# Side-chain replacements in a nanobody against a LysR family regulator

The target is a bacterial LysR family transcriptional regulator, possibly one domain of it.

Target sequence: MDLKKLRYFIAVAEELHFNRAASKLNMTQPPLTQQIQSLEEELGVKLLERTKRQVRLTAAGAVFLDESRRMVSQLEQAVMRTKRASQGKIGHLSIAFVDSAVGGMLVNVIKGFRERFPEVELSLSSQFKRIITSVS

Starting nanobody, numbered sequentially along the chain: QVQLVESGGGLVQAGGSLRLSCAASGITDHILFMGWYRQAPGKERELVAGIFILTDNTYYADSVKGRFTISRDNAKNTVYLQMNSLKPEDTAVYYCAADLFIGTRYEYWGQGTQVTVSS

Here is the predicted structure of the unmutated complex.
């Protein structure tokens, strides 16, 4: 899971229409749909329901949207704190800082989701488990 | 892989206005943040204004709040800095920068555009 997939999910969740979300993202619909499906596979849960006429958030999708927006806000605040700490120097964000922040936010999203949906079994990919381990 | 081209700089009288443009080209779909920095002679480069691409959330340095406005055009991958009520202390080379995140953070810079404010 990466920030690109979160950006794509947030766009679809806000538009509730894949074609409009794809247009807003300057891309075609097929790759957008594939990225959302990949995200759902990584999480082991459906975030969206699509019928012939409409797209809706699932209960899990609504929770994940809320957590994703919080994560993006926290990331943006961390970026700004780093740039302000440079005080006239060119802002530098290390690779390790960005990767660690994303990993920590993903853990918090999973914890928040499990607290709200304790009966849902989550399937974690090997790459996702490695991200969690590297945050510590 | 990203190129940034600034334009709109020049000479202006104190109290005047300028509008800077920064056009991004290349592989731009992972830009997280675009910002304007400035560097006056003998000074360190400072962040003046910035915008987050996911949220349109903005930042302004205290020295320019209320006078400068950052905006963007999604269709053109272009960021603008409207500078009003310019002062001689705003004289600097203004640089556009972009932060990208594609599993790794990259920072790209334009070549800069001179802004000179005469009293």
């Amino acid at each position: 899971m990466d920030l690109k997939k979160l950006r794509y999910f947030i766009a679809v969740a806000e538009e509730l229409h894949f074609n409009r979300a794809a247009s807003k993202l300057n891309m075609t619909q097929p790759p957008l749909t594939q990225q959302i499906q990949s995200l759902e596979e990584e999480l082991g849960v459906k975030l969206l329901e699509r019928t012939k006429r409409q797209v809706r958030l699932t209960a899990a999708g609504a929770v994940f949207l809320d957590e994703s927006r919080r994560m993006v806000s926290q990331l943006e605040q961390a970026v700004m704190r780093t740039k302000r700490a440079s005080q006239g120097k060119i802002g530098h964000l290390s690779i390790a800082f960005v990767d660690s922040a994303v990993g920590g936010m993903l853990v918090n999203v999973i914890k928040g989701f499990r607290e709200r949906f304790p009966e849902v079994e989550l399937s974690l990919s090997s790459q996702f488990k490695r991200i969690i381990t590297s945050v510590s | 892989q990203v190129q940034l081209v600034e334009s709109g700089g020049g000479l202006v009288q104190a109290g005047g206005s300028l509008r800077l443009s920064c056009a991004a080209s290349g592989i731009t779909d992972h830009i997280l943040f675009m910002g304007w920095y400035r560097q006056a002679p003998g000074k360190e480069r400072e962040l003046v204004a910035g915008i987050f691409i996911l949220t349109d959330n903005t930042y302004y340095a205290d020295s320019v709040k209320g006078r400068f406005t950052i905006s963007r055009d999604n269709a053109k991958n272009t960021v603008y800095l409207q500078m009003n009520s310019l002062k001689p202390e705003d004289t600097a080379v203004y640089y556009c920068a972009a932060d990208l995140f594609i599993g790794t953070r990259y920072e790209y810079w334009g070549q800069g555009t001179q802004v000179t404010v005469s009293s």

All structures and outcomes here come from computer modelling, so they are predictions that no measurement has checked.

Trial 1. The starting nanobody, our first reference, receives F33->E + T104->V. In CDR1, F33 rests against target M80 and K83, while T104 in CDR3 only grazes target I95. The pair is expected to reduce affinity greatly. No reliable binding arrangement emerges, so it is unclear which replacement is responsible.

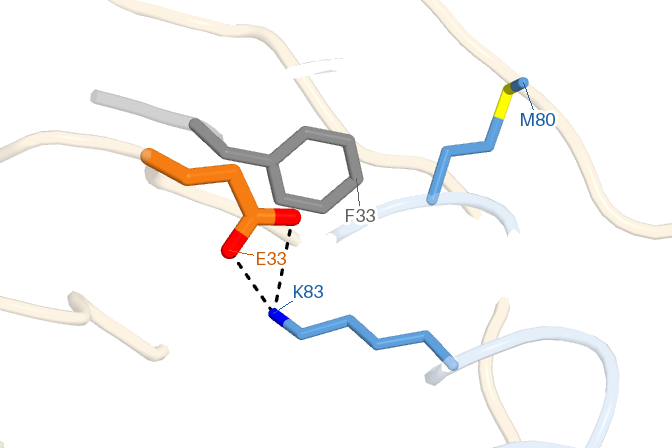
F33->E beside target M80 and K83, with the old side chain gray, the new one orange and target residues blue. The close-ups each come from a single predicted structure, whose polar contacts are dashed; the text counts only contacts that most of the models share.

Trial 2. Next comes F52->V + E107->D. The ring of F52 in CDR2 covers target E76, V79 and M80, and E107 in CDR3 lightly brushes target K83 and I90. The change is predicted to be very harmful, leaving the nanobody's placement uncertain. Valine may be too small to cover the same patch.

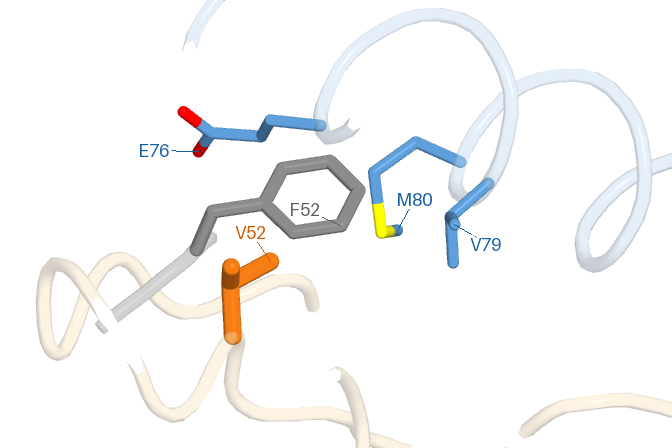
F52->V with target E76, V79 and M80.

Trial 3. F52->R + L54->Q alters two CDR2 residues: F52, on target E76, V79 and M80, and L54, against target R7 and V72. Affinity is expected to fall sharply, and the model finds no convincing complex. Polar side chains probably suit the two target valines poorly.

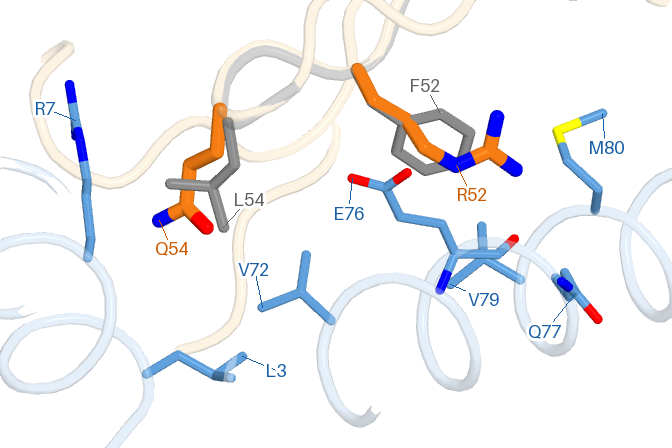
F52->R + L54->Q, laid onto the reference pose, near target R7, V72, E76, V79 and M80.

Trial 4. In L32->F + I102->G, the CDR1 leucine has only a glancing contact with target V79, and the CDR3 isoleucine has no lasting contact. This pair is expected to enhance affinity and becomes the reference. F32 sits firmly on target V79, while G102 stays clear of the target. Binder F101 also reaches target L75, and binder R105 is no longer close to the similarly charged target K83. Fuller hydrophobic packing and a more flexible CDR3 could both contribute.

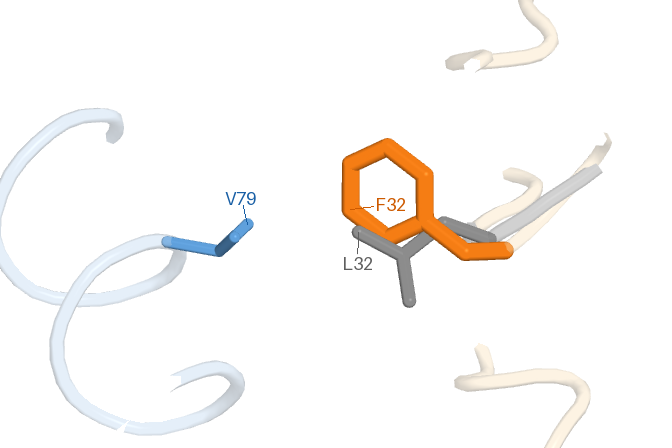
L32->F beside target V79, with the old binder laid onto the new pose.

Trial 5. L54->I + Y59->E returns to CDR2, where L54 now touches target L3, R7 and V72, and Y59 lies on target M80. The replacements are predicted to be helpful, and both enter the reference. I54 keeps the same neighbors. E59 still touches target M80 and adds a salt bridge to target R84, while binder D29 gains contact with target K4. The new charge pair is a plausible reason, though the two replacements are not tested separately.

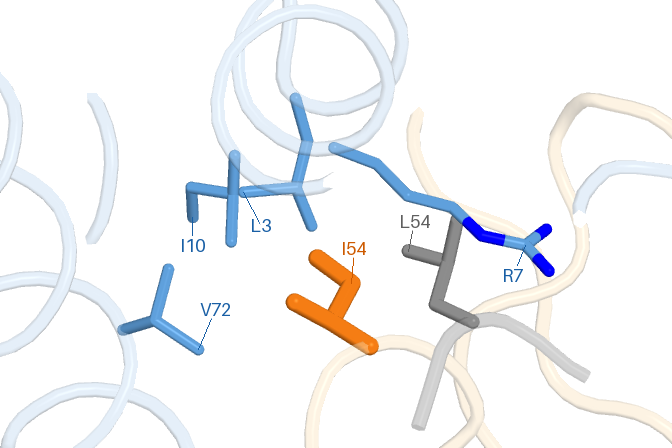
L54->I among target L3, R7, I10 and V72.

Trial 6. T55->N + D99->G involves two polar contacts: T55 in CDR2 lies against target E76 and hydrogen-bonds to it, and D99 in CDR3 forms a salt bridge with target K83. A large drop in affinity is expected. The model cannot settle on a complex, perhaps because asparagine fits target E76 less well or because glycine leaves a gap.

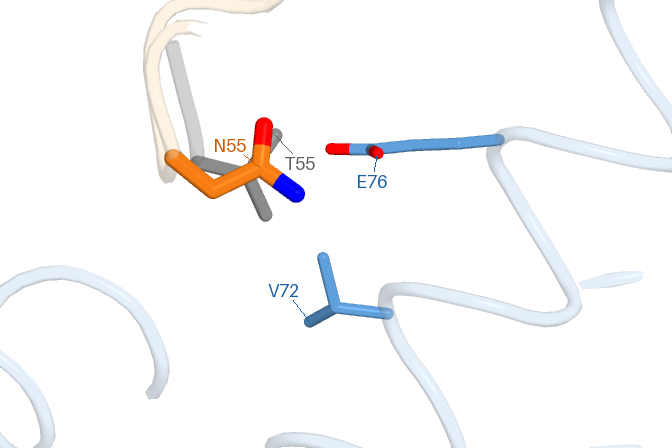
T55->N, laid onto the reference pose, near target V72 and E76.

Trial 7. With F52->N + G102->D, the residues replaced are the ring on target E76, V79 and M80 and a glycine with no steady partner. This is predicted to be strongly harmful, and no dependable pose results. A small amide probably cannot supply the ring's nonpolar surface, although the added charge may also matter.

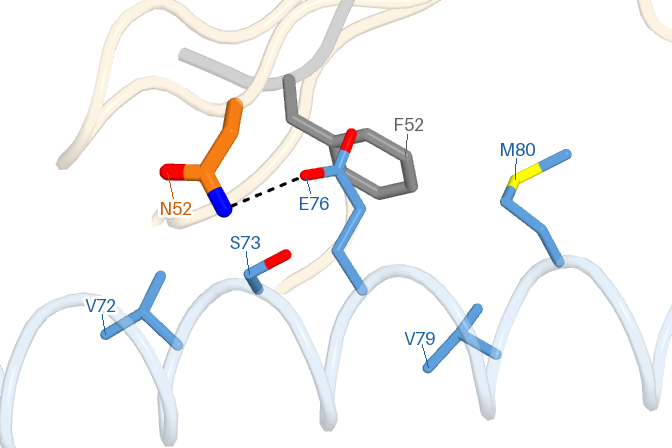
F52->N with target V72, S73, E76, V79 and M80.

Trial 8. F33->Q + Y106->H replaces two aromatic residues, F33 against target K83 and Y106 of CDR3 against target I95. The variant is expected to reduce affinity substantially. Q33 hydrogen-bonds to target K83, and binder F32 gains target L75 and E76. However, H106 moves to target E115 and R116, and binder E59 loses its bridge to target R84. These losses may outweigh the new contacts.

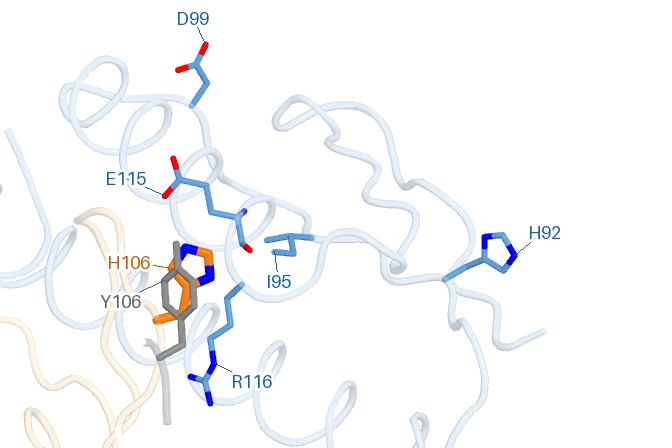
Y106->H with target H92, I95, D99, E115 and R116.

Trial 9. E59->N + E107->V removes two negative charges. E59 touches target M80 and pairs with target R84, while E107 now leans on target I95. The prediction is that this is harmful. N59 keeps target M80 but offers R84 only a hydrogen bond, and V107 shifts to target I90. The neutral amide is probably a weaker partner for arginine.

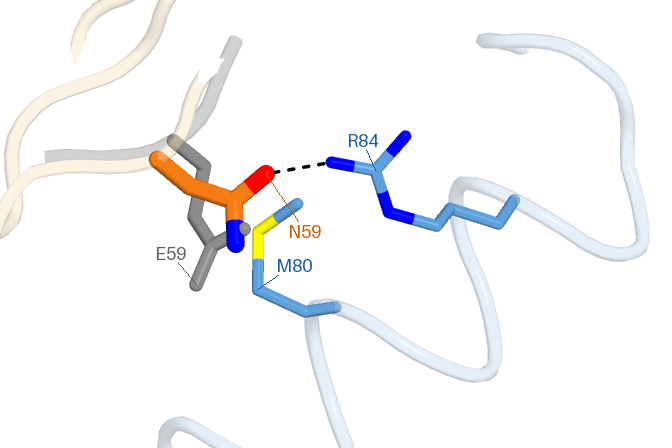
E59->N beside target M80 and R84.

Trial 10. F101->L + Y106->S changes CDR3, where F101 contacts target L3 and V102, and Y106 contacts target I95. Lower affinity is expected. L101 touches target L3 and V98, and S106 stays on target I95. Binder D29 trades its salt bridge with target K4 for a backbone hydrogen bond to target R7. The smaller side chains likely bury less hydrophobic surface.

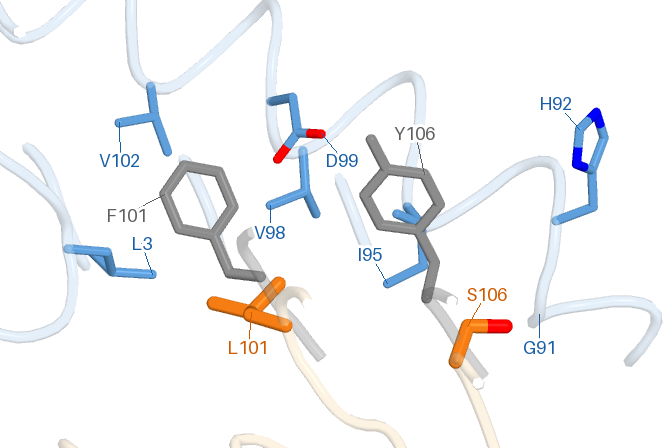
F101->L + Y106->S near target L3, I95, V98 and V102.

Trial 11. In I54->N + F101->T, the isoleucine starts against target L3, R7 and V72, and the phenylalanine against target L3 and V102. The combination is predicted to be harmful. N54 retains only target R7, now with a hydrogen bond, and T101 scarcely reaches target I95. Binder D29 and H30 also stop resting on target K4. One hydrogen bond apparently cannot repay so much lost packing.

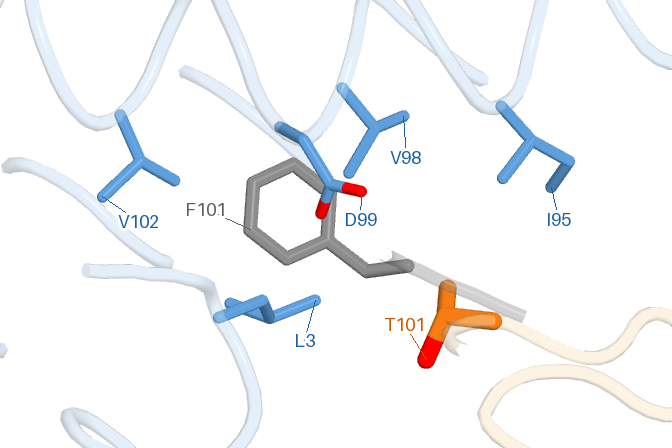
F101->T with target L3, I95, V98, D99 and V102.

Trial 12. F52->I + Y106->L puts aliphatic side chains in place of the rings on target E76, V79 and M80 and on target I95, respectively. This is expected to reduce affinity severely, with no credible complex modelled. Hydrophobicity alone may be insufficient at position 52, where a broad, flat ring seems to fit better.

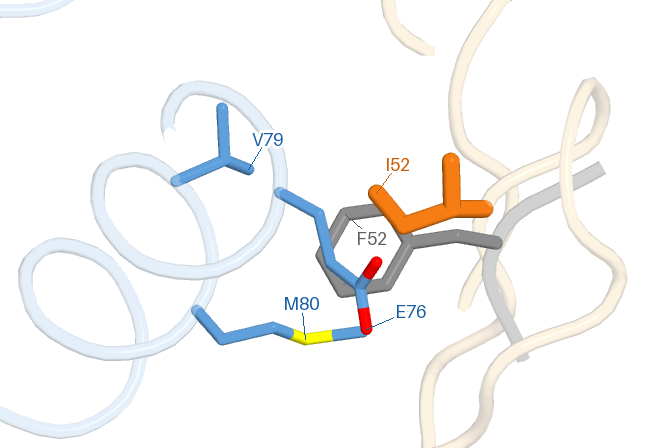
F52->I against target E76, V79 and M80.

Trial 13. F32->Y + N57->E changes the ring on target V79 and a CDR2 asparagine that hydrogen-bonds to target E76. The predicted harm is large, and the binding arrangement becomes uncertain. E57 would likely repel target E76, and the tyrosine hydroxyl may be awkward in nonpolar surroundings.

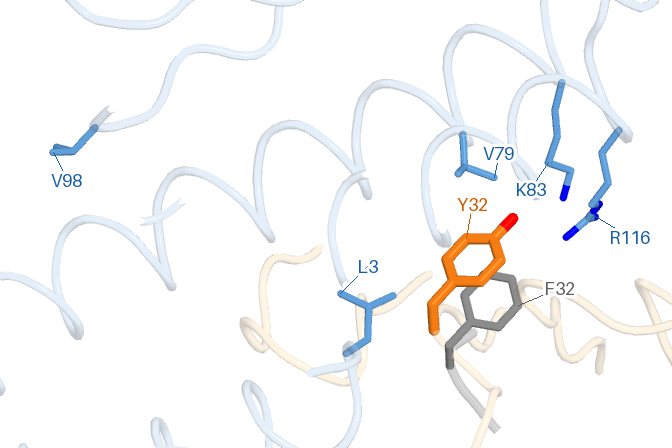
F32->Y with target L3, V79, K83, V98 and R116.

Trial 14. Y106->L + E107->D replaces neighbors that both rest on target I95. Affinity is expected to decline. L106 moves to target E115 and R116, and D107 forms a salt bridge with target R116, which apparently does not compensate for leaving I95. The milder outcome suggests that the position 52 replacements drove much of the large predicted losses in trials 2 and 12.

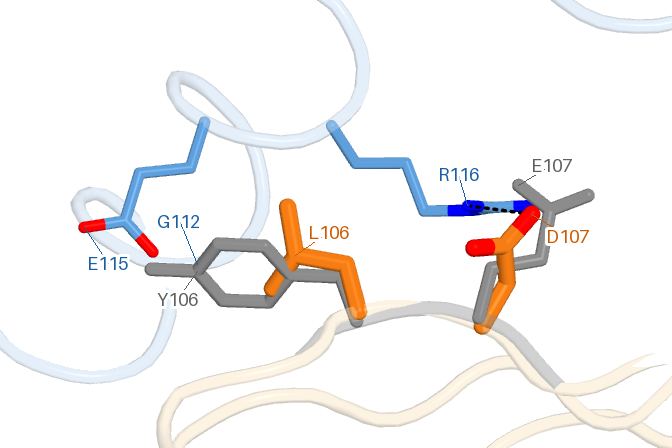
Y106->L + E107->D near target G112, E115 and R116, with the old binder laid onto the new pose.

Trial 15. F101->L + Y106->W shrinks the residue on target L3 and V102 and enlarges the one on target I95. The pair is predicted to be harmful. L101 keeps only target L3, and W106 just skims target D99. Extra bulk seems of little use when the ring no longer meets target I95.

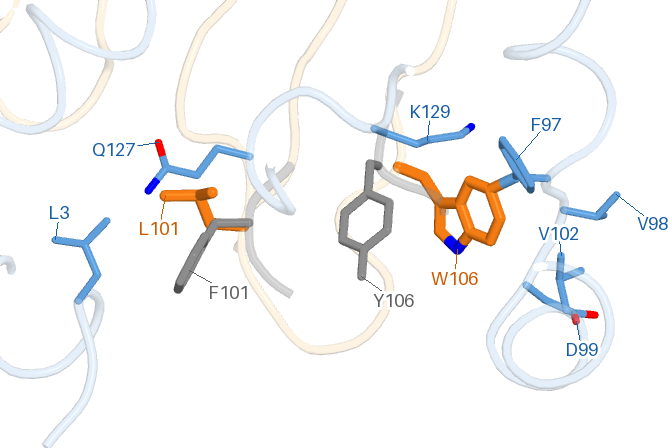
F101->L + Y106->W near target L3, V98, D99 and V102, with the old binder laid onto the new pose.

Trial 16. In G102->A + E107->T, the glycine has no consistent contact and the glutamate lies against target I95. These replacements are expected to reduce affinity. Neither new residue holds a contact with the target. Threonine may be too short, and the contacts reveal nothing about the alanine's effect.

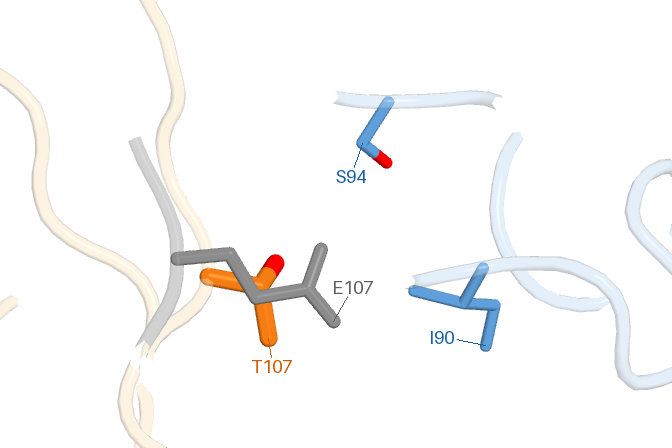
E107->T near target I90 and S94, with the old binder laid onto the new pose.

Trial 17. F33->E + D99->I alters two partners of target K83: F33 lies against it, and D99 forms a salt bridge with it. Together they are expected to enhance affinity, and both join the reference. E33 takes over the bridge, while I99 nestles against target I90 and I95. Binder F32 gains target L75 and E76, although some contacts go, including binder E59's bridge to target R84. F33->E also appeared in trial 1, where D99 remained, so its value probably depends on context: here the negative charge is relocated rather than doubled.

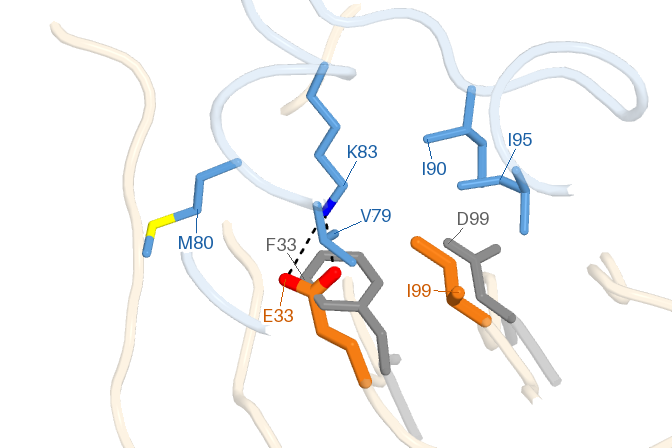
F33->E + D99->I with target V79, M80, K83, I90 and I95.

The best design overall carries L32->F + F33->E + L54->I + Y59->E + D99->I + I102->G. It has a confidently modelled interface and is expected to bind far better than the starting nanobody.

Final sequence: QVQLVESGGGLVQAGGSLRLSCAASGITDHIFEMGWYRQAPGKERELVAGIFIITDNTEYADSVKGRFTISRDNAKNTVYLQMNSLKPEDTAVYYCAAILFGGTRYEYWGQGTQVTVSS

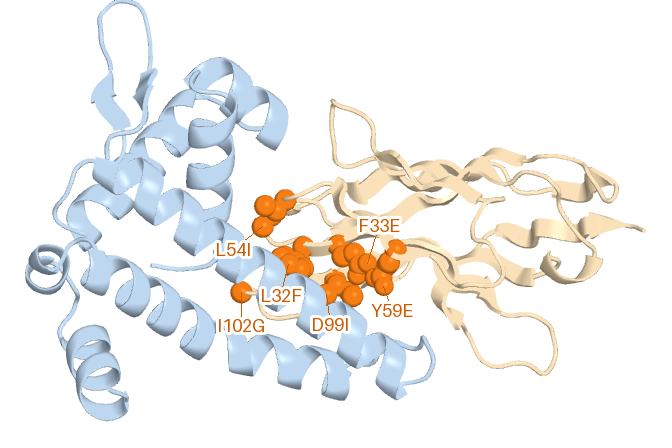
The final complex, with the target pale blue, the binder pale orange and side chains that differ from the start as orange spheres.

Against this target, the predictions favor a hydrophobic center bordered by matched charges, though paired replacements make each position's role an inference. They favor phenylalanine at binder 52, over target E76, V79 and M80, and at binder 32 and 101, around target L3, L75 and V79. Isoleucine suits binder 54, by target I10 and V72, and binder 99, by target I90 and I95. Binder Y106 and E107 complete the contact with the target stretch from I90 to D99, and glycine suits binder 102.

Among polar contacts, the favored design pairs binder E33 and E59 with target K83 and binder D29 with target K4, while neutral T55 and N57 hydrogen-bond to target E76. The predictions argue against giving up the rings at binder 52, 101 and 106, shortening binder E107, placing a negative charge next to target E76, or trading hydrophobic packing for a single polar contact.